Interviewer: The target is a plasmid stabilization system protein from Archaeoglobaceae.

Target sequence: MNEVLLHKRVVKFLDKLDKRRKESILKVLKSLENFPLIRADIKKIGNRTYRMRTGDLRIIFDYIKDEDKIFVKLVDFRGKVYKKM

Starting nanobody, numbered sequentially along the chain: QVQLQESGGGLVQAGGSLRLSCAASGSTSNIQIMGWYRQAPGKQRELVAHSWISGSTLYADSVKGRFTISRDNAKNTVYLQMNSLKPEDTAVYYCNALQILRNGFAREYWGQGTQVTVSS

Predicted complex (target, then binder):
Amino acid sequence: MNEVLLHKRVVKFLDKLDKRRKESILKVLKSLENFPLIRADIKKIGNRTYRMRTGDLRIIFDYIKDEDKIFVKLVDFRGKVYKKM
Amino acid sequence: QVQLQESGGGLVQAGGSLRLSCAASGSTSNIQIMGWYRQAPGKQRELVAHSWISGSTLYADSVKGRFTISRDNAKNTVYLQMNSLKPEDTAVYYCNALQILRNGFAREYWGQGTQVTVSS
């Protein structure tokens, strides 16, 4: 199982959301512990970088297979969020 | 390197109350979230409550109105007041914390768990 680490900007983004969105997004991020063995709309967009789409969200993360780690770099509502990375 | 220590679990009759505590020790700067999860036998671990550094709180629907999370940021301690307990609340309760590390990423920490048993 992967260790899932959230960038501080992701934590601060989540902190501002209403309670239902917080709960929903935290569950999605938790599911990344089982990546790549999960059913989700996920596309590889770089060397170790992936984009997940779920509902009105986009999630950008790096997967470091040799360390069983996922680094969640950005969570935002669907749009051109990757450019801010 | 955060260590979490739960206390306050035990056996209680339905309708009763318990108060759980969890103290964080070690390198405890920048702890953003403290909270509680629980796991009953044969079930997946589920969120019970989160307390965010901003003062925002989050509860599972199954505990709303019965459980109250509170946090003492100066002591890096989180509390869970559990009222109107039901047999369905029987589980191991785990303290959880999320700390931002120097590299800008947050790491998740877990306590060892404390058993809560609610008898009918």

Designer: Every structure and outcome here is computed, not measured.

Interviewer: In what direction, if any, would F105K move binding to the target?

Designer: Sharply downward, by prediction. The binder's Phe105, in CDR3, rests against the target's strand residues Leu5, Leu6, His7 and Phe71. With lysine, no reliable complex emerges. A flexible, charged side chain probably suits this largely hydrophobic patch poorly.

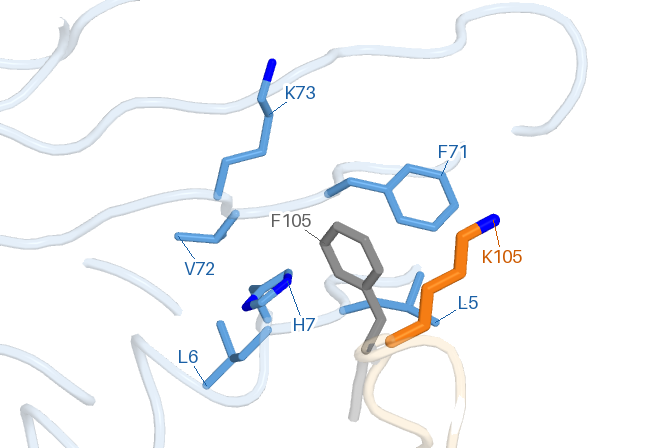
F105K overlaid on the earlier pose near target Leu5, Leu6, His7 and Phe71, with the old side chain gray, the new one orange and target residues blue. Here and below, any dashes link polar atoms that lie close in one sampled model; a bond that most other predictions lack is treated as absent in the text.

Interviewer: How is binding affected by S54N?

Designer: Very negatively, in the model. Ser54 in CDR2 hydrogen-bonds to Asp15 on a target helix, and the asparagine variant has no convincing placement. Asparagine can also donate hydrogen bonds, so its extra length may be the difficulty.

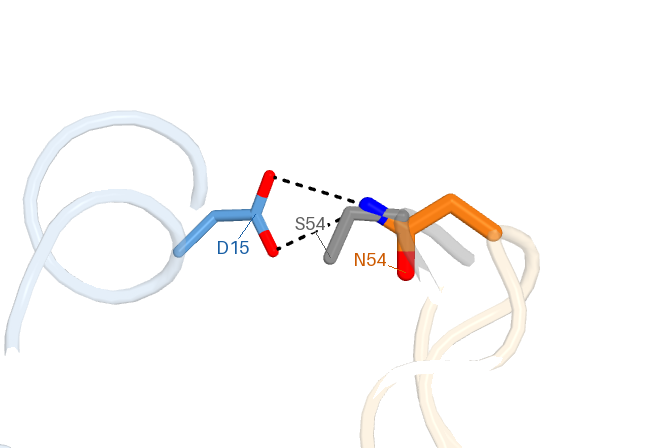
S54N beside target Asp15.

Interviewer: Does F105P bring about stronger binding than the incumbent's, that is, the best design so far?

Designer: No, predicted binding weakens greatly, and the pose becomes uncertain. Proline removes the aromatic ring. It also constrains the backbone beside the binder's Ala106, which may disturb that residue's main-chain hydrogen bond to target Leu6.

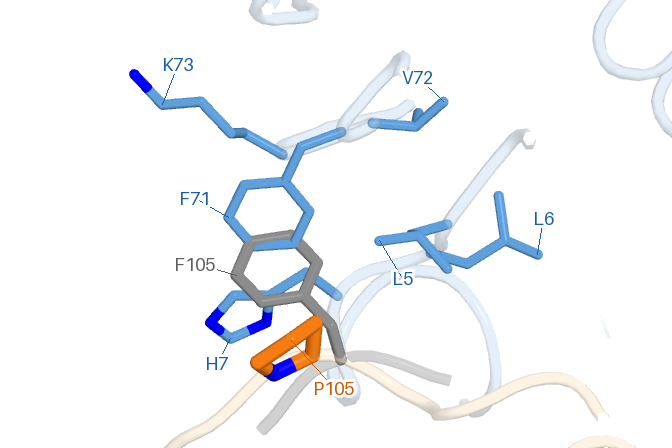
F105P near target Leu5, Leu6, His7 and Phe71.

Interviewer: Is binding impaired by G104F?

Designer: Yes, severely, as modelled. Gly104 in CDR3 makes a backbone-to-backbone hydrogen bond with target Lys8. Phenylalanine leaves no dependable pose, perhaps because its bulk cannot fit where the two main chains meet.

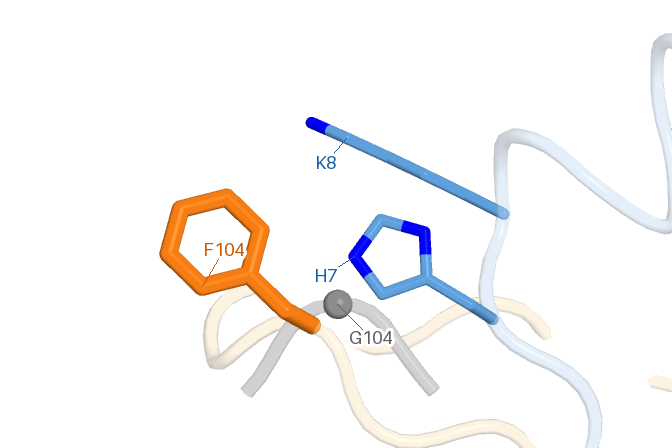
G104F overlaid on the earlier pose beside target His7 and Lys8.

Interviewer: Compare the G104L variant with the incumbent: which binds more tightly?

Designer: The incumbent, by a wide predicted margin. Leucine is smaller than phenylalanine, yet the complex is again unresolved. A sizeable hydrophobic group seems unwelcome next to target His7 and Lys8.

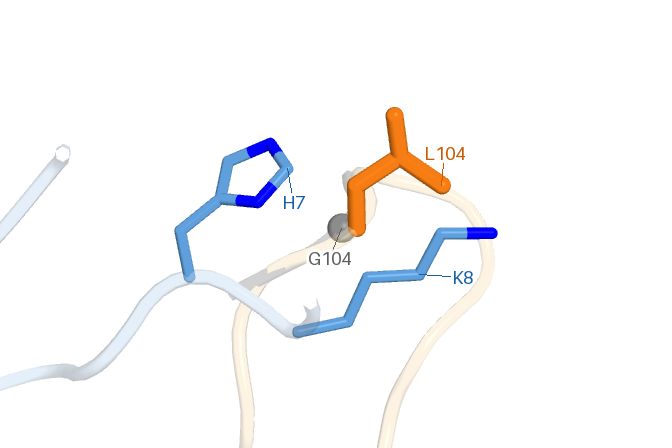
G104L beside target His7 and Lys8.

Interviewer: Claim: the L58Y variant and the incumbent bind about equally. True or false?

Designer: False; the variant is predicted to bind far worse. The binder's Leu58, in CDR2, lies against the target's helical Lys19, Lys22 and Glu23, whose carbon stems can offer nonpolar contact. Tyrosine yields no trustworthy arrangement, possibly because its rigid ring needs more room.

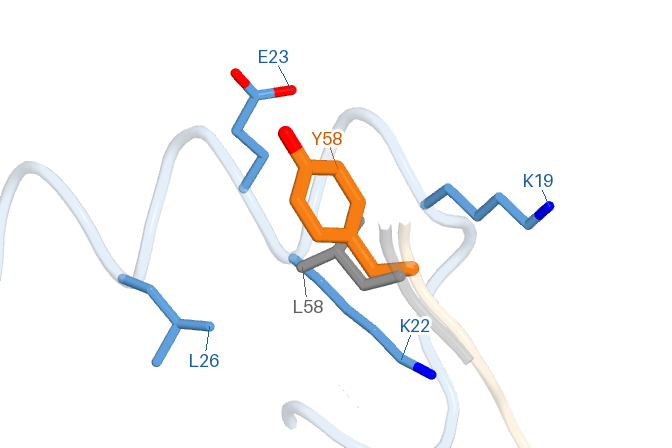
L58Y near target Lys19, Lys22, Glu23 and Leu26.

Interviewer: Which way, if at all, would W52D move binding?

Designer: Steeply downward, the prediction says. Trp52 in CDR2 covers target Leu14, Asp15 and Lys22. Aspartate gives up that broad surface and would put a negative charge near Asp15. Either could explain why no clear binding mode remains.

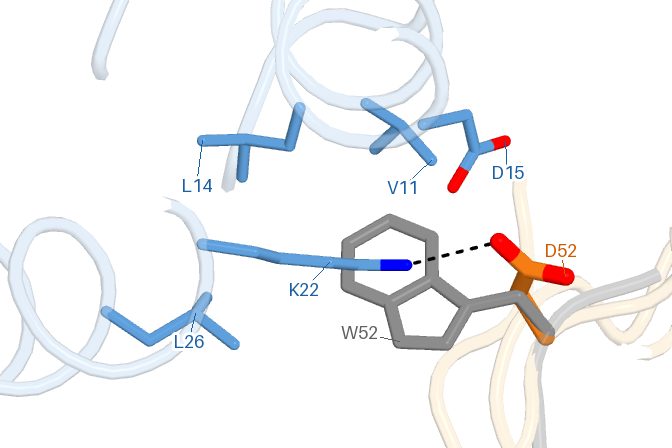
W52D near target Leu14, Asp15 and Lys22.

Interviewer: How is binding affected by G104N?

Designer: Positively, in the prediction. Asn104 keeps glycine's backbone hydrogen bond to target Lys8 and adds packing against His7 and Lys8. Compact and polar, it may suit these neighbours better than leucine or phenylalanine, and asparagine also tolerates backbone shapes typical of glycine. This variant becomes the incumbent.

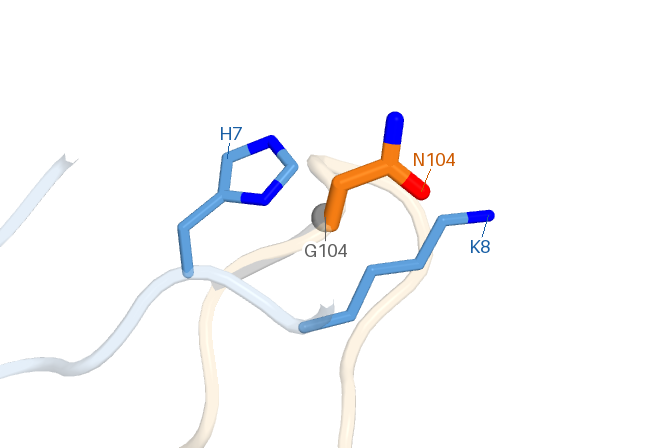
G104N beside target His7 and Lys8.

Interviewer: Does W52Y bring about stronger binding than the incumbent's?

Designer: No, modelled binding falls a long way. Tyrosine is aromatic and uncharged, but still produces no credible pose. Together with the aspartate result, this suggests that spanning target Leu14, Asp15 and Lys22 takes tryptophan's larger double ring.

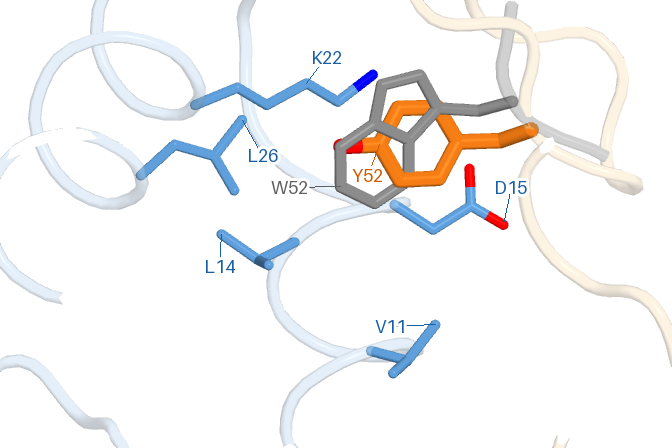
W52Y near target Leu14, Asp15 and Lys22.

Interviewer: Is binding impaired by F105Y?

Designer: No, it is predicted to be preserved. Tyr105 touches the same target residues as phenylalanine: Leu5, Leu6, His7 and Phe71. The shared ring apparently does the work, with no evident benefit from the hydroxyl. The incumbent keeps Phe105.

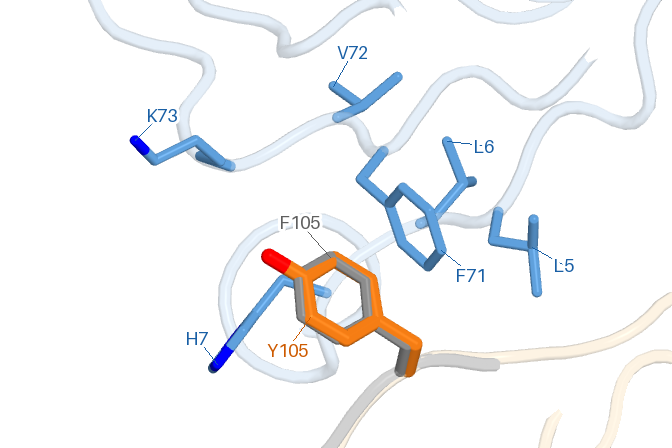
F105Y near target Leu5, Leu6, His7 and Phe71.

Interviewer: Between the L98W variant and the incumbent, which binds more tightly?

Designer: The L98W variant, by a large computed margin. Leu98 in CDR3 contacts Val11 on a target helix, whereas Trp98 contacts Leu6 on a strand. Elsewhere, the binder's framework Leu47 now meets target Glu23, and its Phe105 reaches target Lys73. The larger ring may fill hydrophobic space and settle the whole interface. L98W joins G104N in the incumbent.

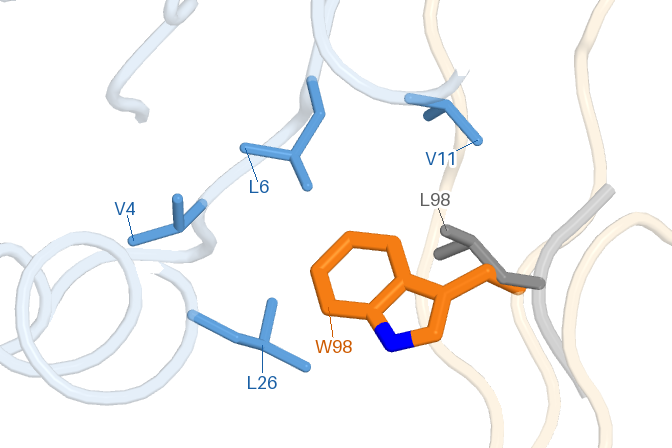
L98W among target Val4, Leu6, Val11 and Leu26.

Interviewer: Claim: the F105T variant and the incumbent bind about equally. True or false?

Designer: False; the variant is expected to bind worse. Threonine holds on to target Leu5 and Phe71 but loses Leu6, His7 and Lys73, probably because it is too small to cover the patch. New contacts elsewhere, including a hydrogen bond from the binder's Asn104 to target Lys8, do not make up the difference.

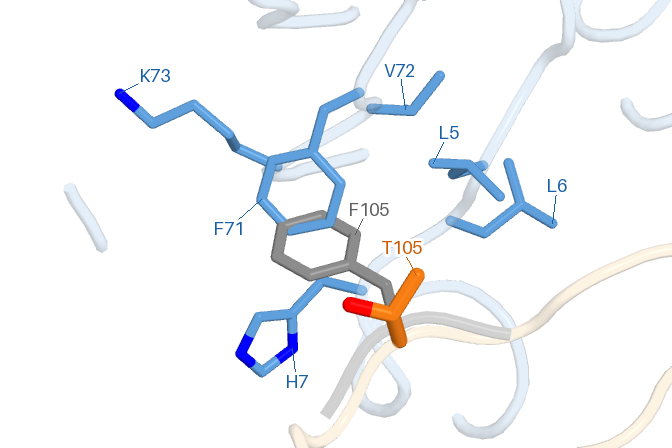
F105T near target Leu5, Leu6, His7, Phe71 and Lys73.

Interviewer: In what direction, if any, would H50Q move binding?

Designer: Neither; predicted binding stays about level. At this CDR2 position, histidine and glutamine both only graze target Leu26. The binder's Trp98 picks up target Leu26 and Lys30, and its Leu58 trades target Glu23 for Lys22, with no net advantage. His50 stays.

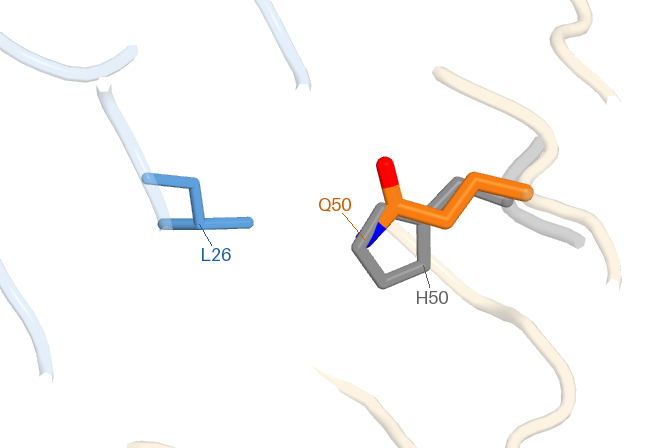
H50Q beside target Leu26.

Interviewer: How is binding affected by R107F?

Designer: Negatively, according to the model. Arg107 in CDR3 forms a salt bridge with target Glu3 and leans on Leu5, though it sits near the positive Lys69. Phenylalanine touches Glu3 and Leu5 but cannot pair charges. The binder's Phe105 also loses target Lys73, while its Trp98 gains target Lys30. The salt bridge seems to be worth more than relief from the nearby like charge.

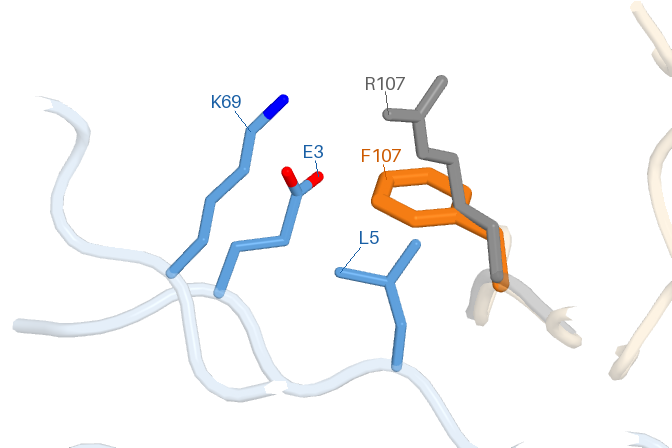
R107F near target Glu3, Leu5 and Lys69.

Interviewer: Does S56Y bring about stronger binding than the incumbent's?

Designer: No, computed binding is much weaker. Ser56 in CDR2 hydrogen-bonds to target Lys22. Tyrosine instead bonds to the backbone of target Lys19 and packs against both lysines. Those contacts look reasonable and do not explain so large a drop, though losing serine's bond may contribute.

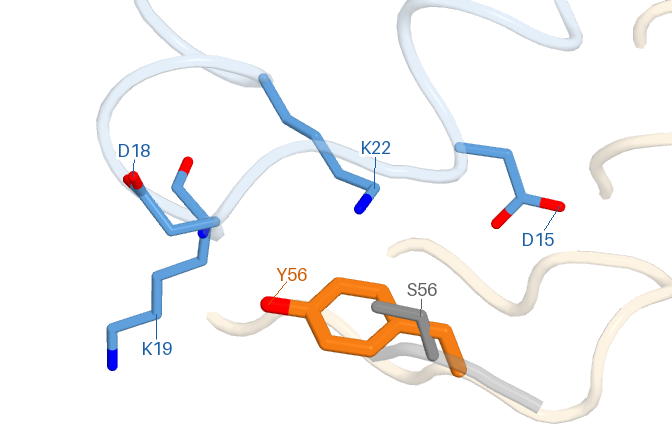
S56Y near target Asp15, Asp18, Lys19 and Lys22.

Interviewer: Is binding impaired by F105N?

Designer: Yes, heavily, in the prediction. The ring's contacts with target Leu5, Leu6, His7, Phe71 and Lys73 give way to no reliable pose. A small polar amide probably offers this patch even less than threonine, which at least has a methyl group.

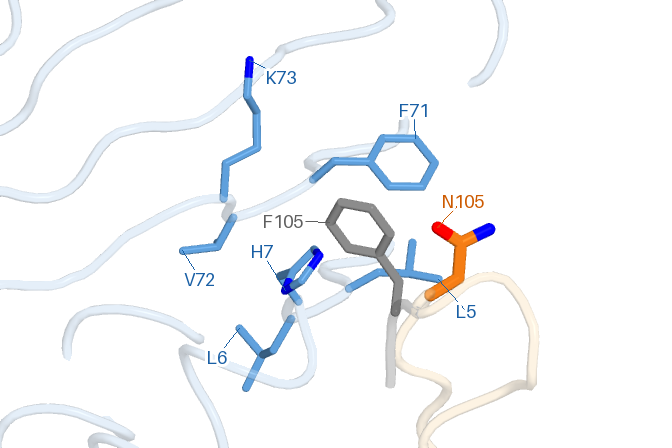
F105N overlaid on the earlier pose near target Leu5, Leu6, His7, Phe71 and Lys73.

Interviewer: Which design comes out best overall?

Designer: The one carrying G104N and L98W. It is predicted to bind far better than the starting nanobody, with a confidently modelled interface.

Final sequence: QVQLQESGGGLVQAGGSLRLSCAASGSTSNIQIMGWYRQAPGKQRELVAHSWISGSTLYADSVKGRFTISRDNAKNTVYLQMNSLKPEDTAVYYCNAWQILRNNFAREYWGQGTQVTVSS

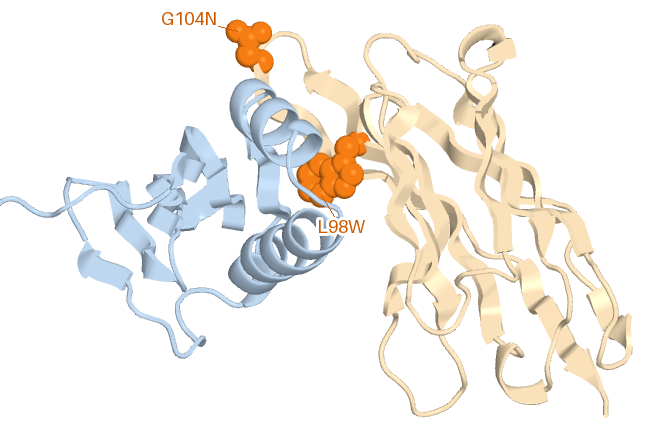
The whole final complex, with the target pale blue, the binder pale orange and the side chains changed by G104N and L98W as orange spheres.

Interviewer: What does this target want from a binder?

Designer: The predictions favor a CDR3 that forms backbone hydrogen bonds with target Leu6 and Lys8. Around those bonds, they favor asparagine at binder position 104, phenylalanine or tyrosine at 105 over the strand patch, tryptophan at 98 against target Leu6, and arginine at 107 opposite target Glu3.

On the helical side, they favor the binder's Trp52 and Leu58 for packing, with small serines at 54 and 56 bonding to target Asp15 and Lys22. Position 50 accepts histidine or glutamine.

They argue against large hydrophobic groups at 104, nonaromatic residues at 105, giving up the salt bridge at 107, shrinking Trp52, or enlarging the side chains at 54, 56 and 58.